# Mutating a minibinder against stringent starvation protein A

The target was the stringent starvation protein A homolog from Histophilus somni: MTSAANKRSIMTLFLDKVDIYCHQVRIVLAEKGVAYATEIVDSESISEDLMELNPYGTIPTLVDRDLVLFNSRIIMEYLDERFPHPPLMPVYPVSRGKSRLLMLRIEQDWYPVLEKAEKGSESERAIALKQLKEEILAIAPVFSQSLYFMSEEFRLVDCYIAPLLWRMQQLGVVFTGTGSKAIKSYMERVFQRDSFLQSVGEMTPKNLMEDK

The starting design was a 93-residue minibinder: GPERDRLRDMAKELLRELERRRARADRGGDVEAERRAGRKAFMDFLREMAKAKDPDLAKLAKEIIRKLEKLPKANLTSQVFAAYLIVLILEAN

Here is the predicted structure of the unmutated complex.
Amino acid sequence: MTSAANKRSIMTLFLDKVDIYCHQVRIVLAEKGVAYATEIVDSESISEDLMELNPYGTIPTLVDRDLVLFNSRIIMEYLDERFPHPPLMPVYPVSRGKSRLLMLRIEQDWYPVLEKAEKGSESERAIALKQLKEEILAIAPVFSQSLYFMSEEFRLVDCYIAPLLWRMQQLGVVFTGTGSKAIKSYMERVFQRDSFLQSVGEMTPKNLMEDK
Amino acid sequence: GPERDRLRDMAKELLRELERRRARADRGGDVEAERRAGRKAFMDFLREMAKAKDPDLAKLAKEIIRKLEKLPKANLTSQVFAAYLIVLILEAN
């Protein structure tokens, strides 16, 4: 039989409803207003369709006609180029490079701490959340510099930060004290975007907590 | 301007120093000693930035100083990230 990619007429996203990298891609798809099909990947079994398309079996995986992409950053940049409006990256190469480095630092520096909070014991979670809260508060004044993170426009960098902050909130983190107003204002602006509301409507807070 | 260029160059040097300190800590160095030294270097830079004639730069520096004074145990990762963001801010204008 032919592969699933050869039979698809609509863009398809292979995903897990609770995965943070899948959440990034769902936000971008919603920002772009793109119709797509979803294929839910069960963590308990191997999806044969996914393995035929992506031999690493990773999610998110995007199928667009003959093209198969994996890695959320690659997928998001592809979507931003394929569907240029609204633009989610700056125009000029230097600005684009700086934006990519910022996304890289957020992923490398903050995402592992969040993972410890989500997958650890109650005590490990408390330590990780305290650390992450303190690291974000250390740069609280930066959140007041523009409407979105380091930009007046919503960008792919926000697709890294917004799911992180959302999950911290779902885990009970409340930003308090001096400088917290800027972070709360940012969270309010991003969480109220139609794209973000649409993206979390497919998730339940219970699913984020079940592994603990 | 010349002040912003000077502060930007200082911020880039601070970032390189903080990255070197984090790398040493990651390779088995004294994490607490590197954290404290990094924090001192960062605060010294912020105090210089707080003297800026540009009131927006001075205000930002003073706000970050106040925040870091309330976070005396801020780790090298947060120091590196904060320094990087300051470099970006100084390069944007």
């Amino acid at each position: 039989m032919t592969s699933a990619a050869n039979k698809r007429s609509i863009m398809t996203l292979f995903l897990d409803k609770v995965d943070i990298y899948c959440h990034q891609v769902r936000i971008v798809l919603a920002e772009k207003g793109v119709a797509y099909a979803t294929e839910i990947v069960d963590s308990e079994s191997i999806s044969e369709d996914l393995m035929e398309l992506n031999p690493y079996g990773t999610i998110p995986t995007l199928v667009d006609r003959d093209l198969v992409l994996f890695n959320s950053r690659i997928i998001m940049e592809y979507l931003d180029e394929r569907f240029p409006h609204p633009p989610l990256m700056p125009v000029y190469p230097v600005s684009r490079g700086k934006s990519r480095l910022l996304m890289l630092r957020i992923e490398q520096d903050w995402y592992p701490v969040l993972e410890k909070a989500e997958k650890g014991s109650e005590s490990e979670r408390a330590i990780a959340l305290k650390q992450l809260k303190e690291e974000i508060l250390a740069i609280a004044p930066v959140f007041s510099q523009s409407l979105y993170f380091m930009s007046e426009e919503f960008r792919l960098v926000d697709c890294y930060i917004a799911p992180l902050l959302w999950r911290m909130q779902q885990l009970g983190v409340v930003f308090t004290g001096t400088g917290s107003k800027a972070i709360k204002s940012y969270m309010e602006r991003v969480f109220q975007r139609d794209s973000f509301l649409q993206s979390v409507g497919e998730m339940t807070p219970k699913n984020l907590m079940e592994d603990k | 301007g010349p002040e912003r260029d000077r502060l930007r160059d200082m911020a880039k040097e601070l970032l390189r120093e903080l990255e070197r300190r984090r790398a040493r800590a990651d390779r088995g160095g004294d994490v607490e000693a590197e954290r404290r030294a990094g924090r001192k270097a960062f605060m010294d830079f912020l105090r210089e930035m707080a003297k800026a004639k540009d009131p927006d730069l001075a205000k930002l520096a003073k706000e970050i100083i106040r925040k870091l004074e309330k976070l005396p145990k801020a780790n090298l990762t947060s120091q590196v990230f904060a320094a990087y963001l300051i470099v970006l801010i100084l390069e944007a204008n």

The site was mostly helical, with hydrophobic target residues such as Leu102, Ile139, Pro141 and Val142 alongside charged ones such as Lys98, Arg105, Asp109 and Glu135. Target loops contributed Phe149, Met150 and Thr178. The binder covered this surface with helix 3, helix 4 and the loop between them, while its helix 1 residues Glu19 and Arg22 formed salt bridges with target Arg105 and Asp109, respectively.

All structures and binding changes described here were computed, not measured.

## The core of the interface

Let's talk about K70D with F81M. The pair was predicted to help binding greatly compared with the starting design. In binder helix 3, Lys70 had no lasting partner, whereas Asp70 hydrogen-bonded to target Thr178. In helix 4, Met81 kept the phenylalanine's contacts with target Arg105, Ile106 and Trp110 but gave up Leu102. Binder Thr77 also gained contact with target Glu135.

A short carboxylate is a good acceptor for a threonine hydroxyl, and flexible methionine may have fitted more easily than a rigid ring, but neither mutation was tested alone. Both were carried forward, and this mutant became the current lead.

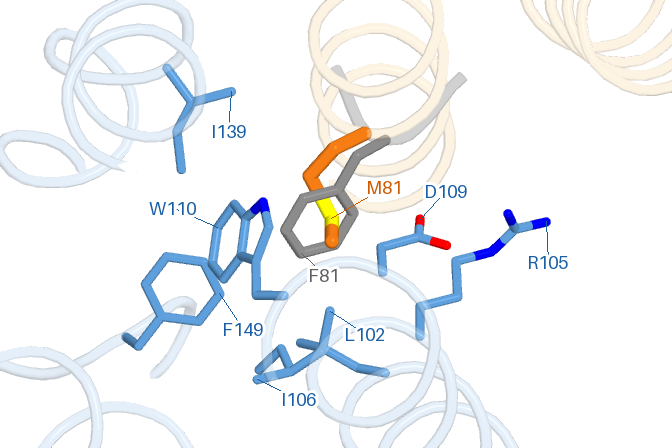
F81M, with the old side chain in gray, the new one in orange and target residues including Leu102, Arg105, Ile106 and Trp110 in blue. Here and below, any dashes link polar atoms that lie close in one sampled model; the discussion ignores those that don't recur across predictions.

The affinity prediction for E63G with L85I was a steep decline from the current lead. In binder helix 3, Glu63 had rested against target Pro141, which glycine hardly reached. In helix 4, Ile85 met the same target residues as leucine had: Ile139, Val142, Phe149 and Met150. Elsewhere, binder Asp70 lost its hydrogen bond, and binder Asn75 and Ile89 lost packing against target Glu135 and Met150. Glycine and β-branched isoleucine both suit a helix less well than the residues they replaced, so either could have been responsible. Neither was kept.

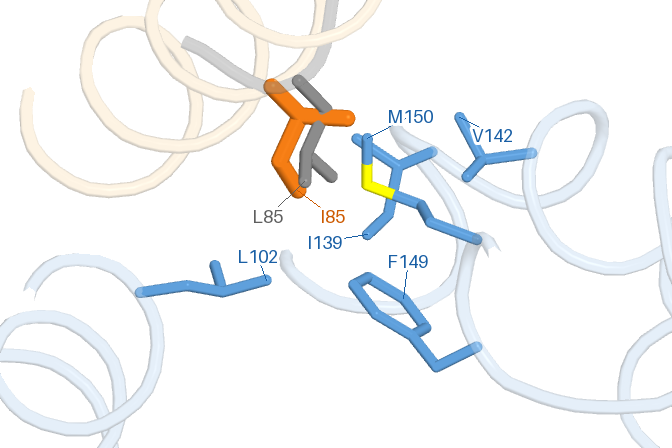
L85I among target Leu102, Ile139, Val142, Phe149 and Met150.

## The connecting loop and helix 4

L71V was predicted to be highly detrimental to binding relative to the current lead. Leu71, in the binder's connecting loop, had lain against target Leu137 and Ala138. Valine touched Glu134 instead, and the hydrogen bond from binder Asp70 to target Thr178 disappeared. New contacts from binder Arg66 and Tyr84 did not compensate. This single mutation suggested that leucine's length and shape mattered for covering that hydrophobic patch, and Leu71 stayed.

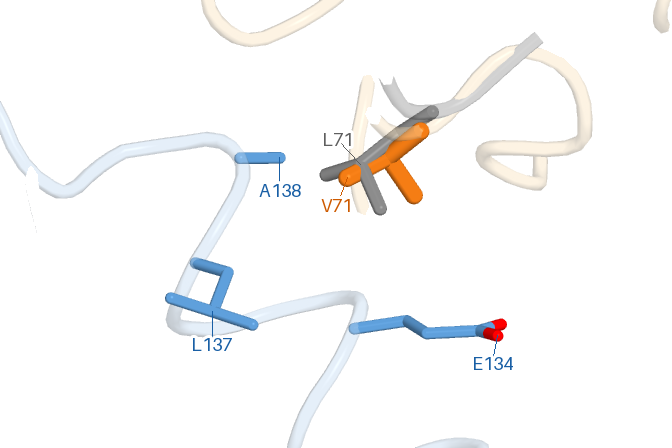
L71V beside target Glu134, Leu137 and Ala138.

There was reason to expect that L71H with M81V would make binding much weaker. In the current lead, Leu71 covered target Leu137 and Ala138, and Met81 lay against target Arg105, Ile106 and Trp110. The mutant could not be placed reliably on the target, so there were no new contacts to interpret. A polar ring in the loop and a shorter side chain in helix 4 may both have spoiled hydrophobic packing. The pair was discarded.

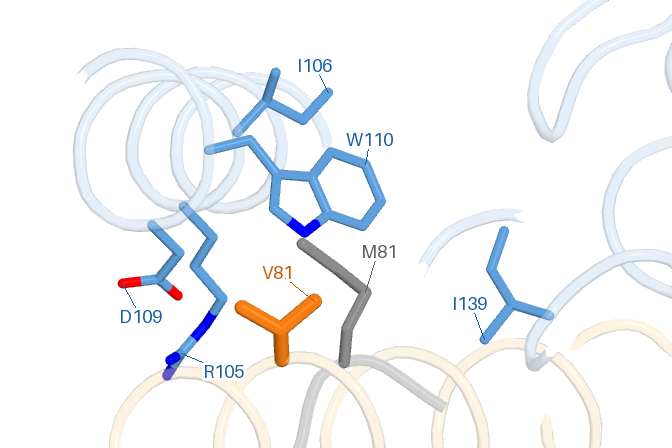
M81V with target Arg105, Ile106, Asp109, Trp110 and Ile139.

D70H with Y84Q was modelled as strongly disfavoring complex formation. Binder His70 made no persistent contact, giving up the aspartate's hydrogen bond to target Thr178. In helix 4, Tyr84 had leaned on target Leu102 and Arg105. Gln84 traded Leu102 for Leu101 and added a hydrogen bond to Arg105. Binder Leu60 and Leu88 also parted from target Gln145 and Met150. The new hydrogen bond apparently could not offset these losses, though the cost of each mutation remained unknown. The current lead stood.

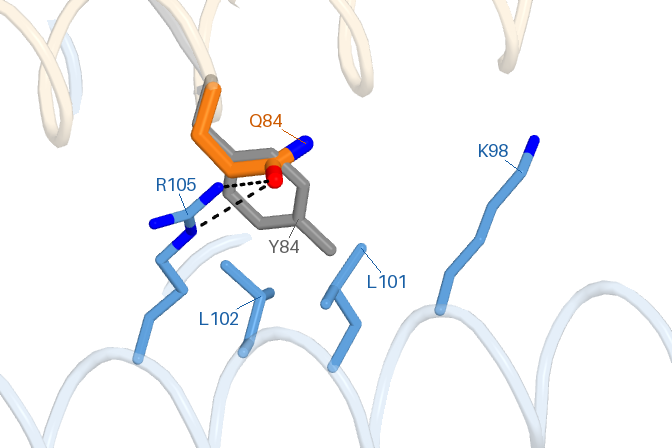
Y84Q near target Lys98, Leu101, Leu102 and Arg105.

Consider L88V, which was predicted to hurt binding. Near the end of binder helix 4, Leu88 had spanned target Lys98, Leu102 and Met150, while valine reached only Met150. Added packing from binder Met81 and Glu91 did not make up the difference. Valine is one carbon smaller than leucine and probably lacked the reach to bridge the target's helix and loop, so Leu88 was retained.

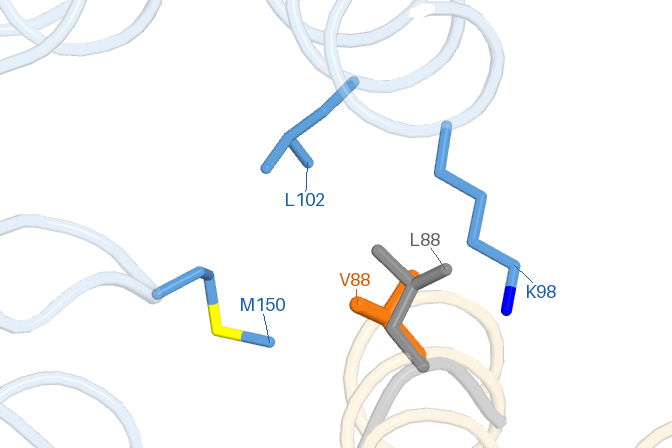
L88V with target Lys98, Leu102 and Met150.

For L71F with L85M, computed affinity fell far below that of the current lead. Binder Phe71 touched target Glu134 and Leu137 but no longer Ala138. Binder Met85 kept target Ile139, Val142 and Phe149 and exchanged Met150 for Leu102. Although helix 4 gained other contacts, binder Glu63 and Ile64 came away from target Pro141, and binder Leu60 from target Gln145. Both replacements were hydrophobic, so their shapes may have disturbed the seating of helix 3. Neither was adopted.

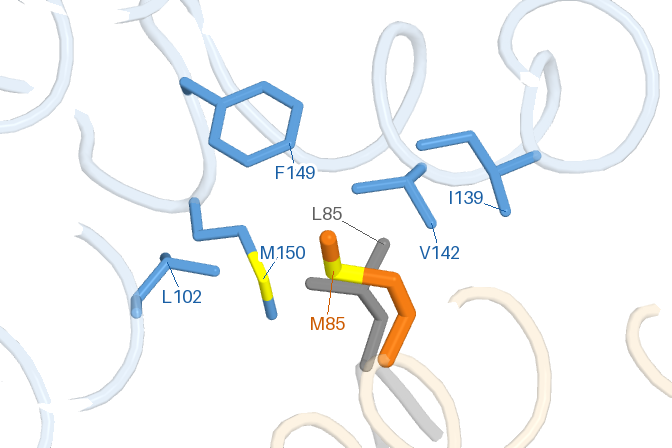
L85M among target Leu102, Ile139, Val142, Phe149 and Met150.

## Polar contacts around the core

K67M with E91Q was predicted to be roughly neutral for binding relative to the current lead. In binder helix 3, Lys67 had lain along target Leu137 and Ala138 and hydrogen-bonded to the backbone of Thr178. Methionine lost that bond but spread over target Leu137, Ala140, Pro141, Thr178 and Gly179. In helix 4, Glu91's salt bridge to target Lys98 gave way to a glancing contact from glutamine. Gains and losses may have cancelled, or both mutations may have mattered little. The current lead was unchanged.

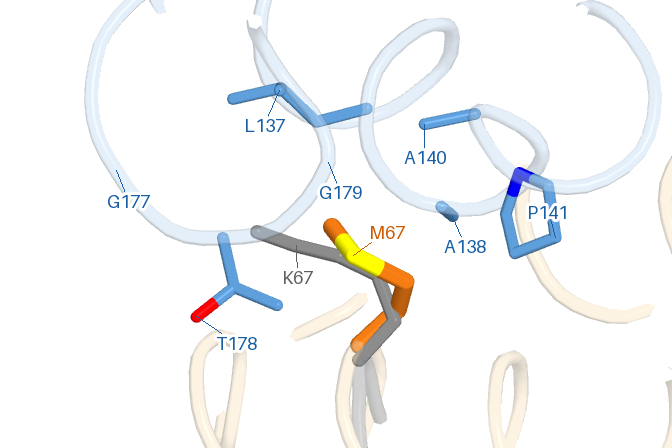
K67M beside target Leu137, Ala138, Ala140, Pro141 and Thr178.

Much weaker binding was to be expected from N75S with L85I. In the binder's loop, Ser75 preserved the asparagine's hydrogen bond to target Glu135 but not its packing there. Ile85 again kept leucine's target partners, yet binder Leu60 and Ile64 lost contact with target Pro141. Both mutants containing L85I had now fared badly, which cast suspicion on β-branching at that position without isolating it. The pair was dropped.

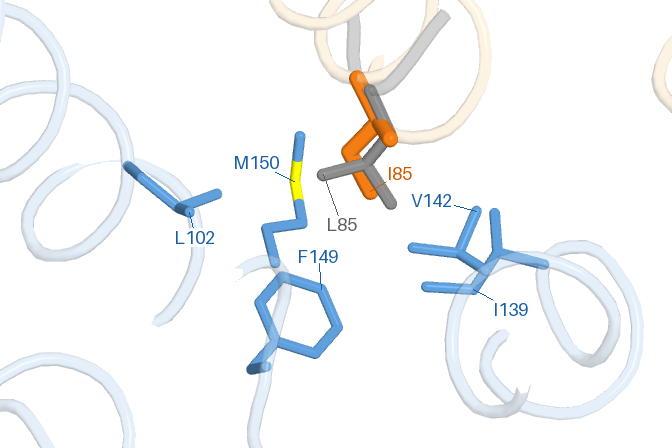
L85I with target Leu102, Ile139, Val142, Phe149 and Met150.

K67A with Y84W was predicted to leave complex formation essentially unaffected. Binder Ala67 touched only target Pro141, giving up the lysine's contacts, while binder Asp70 gained packing and a backbone hydrogen bond at target Thr178. Binder Trp84 kept target Leu102 and Arg105 and added Leu101, although binder Leu88 lost target Met150. Asp70 may have taken over part of the lysine's role, and a larger aromatic ring seemed tolerable at position 84. Neither mutation was carried forward.

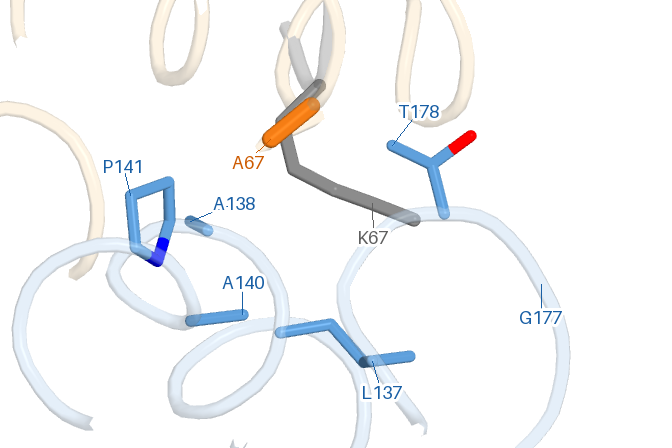
K67A near target Leu137, Ala138, Pro141 and Thr178.

## Helix 3 and the surface around target Pro141

Let's turn to K67V, which helped predicted binding. Valine gave up the lysine's contact with target Leu137 and its hydrogen bond to the Thr178 backbone, and nestled against Ala138, Pro141 and Thr178. Binder Asp70 also gained packing against target Thr178. A compact nonpolar group may have fitted this spot without the cost of stripping water from a charge. Methionine and alanine had shown no such benefit, but each had come with another mutation. The K67V mutant became the current lead.

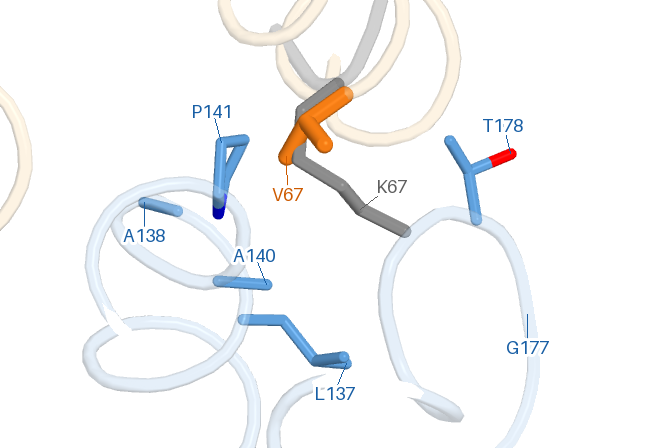
K67V beside target Leu137, Ala138, Pro141 and Thr178.

The affinity prediction for I64F with L68F was a slight improvement over the current lead. Both positions lay in binder helix 3. Phe64 kept the isoleucine's contact with target Pro141 and extended to Val142, while Phe68 settled on target Ala138, which leucine had only grazed. In helix 4, Met81 gained target Asp109 and Ile139, and contact with target Leu102 passed from Leu88 to Leu85. The larger rings plausibly filled spare room, though their contributions could not be separated. Both joined the current lead.

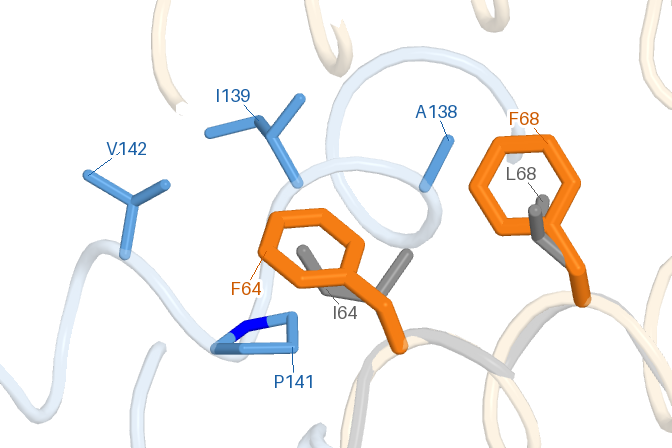
I64F and L68F with target Ala138, Ile139, Pro141 and Val142.

## Helix 4 and the surface around target Leu102

Y84E was predicted to be slightly detrimental to binding relative to the current lead. Binder Glu84 still touched target Arg105 but lost the tyrosine's contact with Leu102, and no salt bridge appeared. Binder Leu85 also lost target Leu102, which binder Leu88 picked up in place of Met150. The ring's nonpolar surface seemed worth a little more than a negative charge beside the arginine, so Tyr84 stayed.

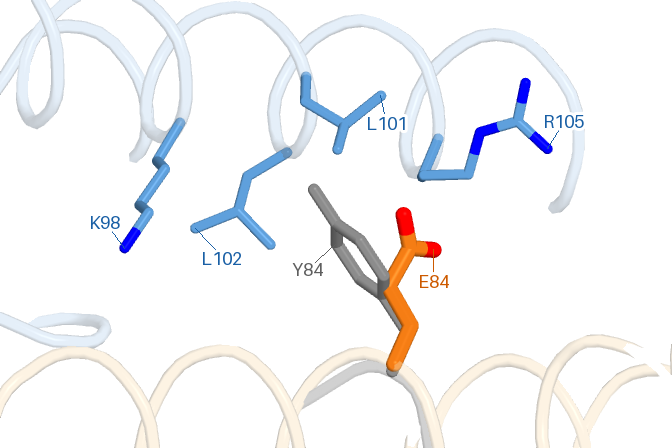
Y84E near target Lys98, Leu101, Leu102 and Arg105.

There was reason to expect that Y84F with L85P would weaken binding. Binder Phe84 kept the tyrosine's partners and added target Leu101. Binder Pro85 held on to target Val142 and Met150 but lost Leu102, Ile139 and Phe149. Proline has little reach and lacks the backbone NH that helps hold a helix together, making it the likelier cause, although it was not tested alone. Both mutations were set aside.

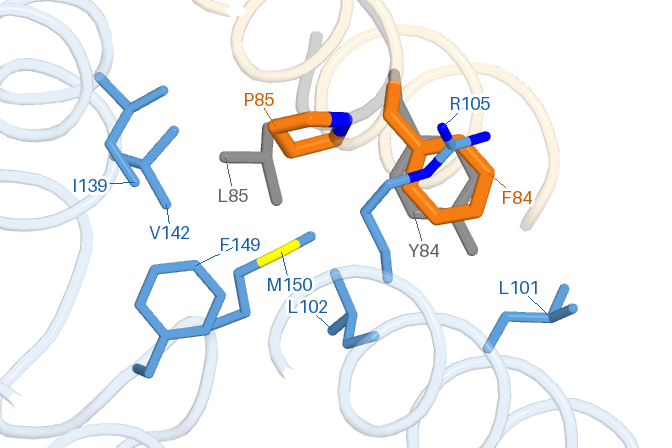
Y84F and L85P among target Leu101, Leu102, Arg105, Ile139, Val142, Phe149 and Met150.

## The whole interface

The best design overall carried I64F, K67V, L68F, K70D and F81M. It had a confidently modelled interface and was predicted to bind far better than the starting design.

Its sequence was: GPERDRLRDMAKELLRELERRRARADRGGDVEAERRAGRKAFMDFLREMAKAKDPDLAKLAKEFIRVFEDLPKANLTSQVMAAYLIVLILEAN

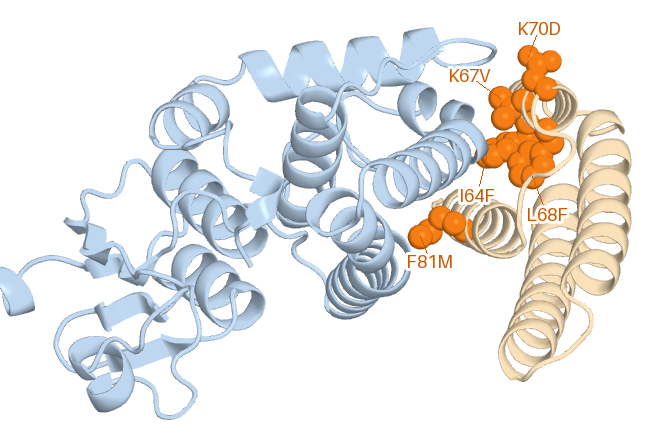
The final complex, with the target in pale blue, the binder in pale orange and side chains that differ from the start as orange spheres.

The predictions favored a closely fitted hydrophobic face. On binder helix 3, that meant compact valine at 67 and, by a small margin, phenylalanines together at 64 and 68, around target Ala138 and Pro141. Binder Asp70, hydrogen-bonded to target Thr178, was favored jointly with flexible Met81. Leucine was preferred at binder position 71 against target Leu137 and Ala138, at 85 against target Ile139, Val142 and Phe149, and at 88 between target Lys98 and Met150. An aromatic ring suited binder position 84. Around this core, binder Glu19, Arg22 and Glu91 retained salt bridges and Asn75 a hydrogen bond, though their individual worth was not established.

The predictions argued against shortening binder Leu71 or Leu88 to valine and, mildly, against glutamate at 84. Every mutant that replaced Leu85 or put a ring at 71 also fared worse, always alongside a second mutation. At these leucine positions, the target appeared to need a particular length and shape as well as hydrophobicity.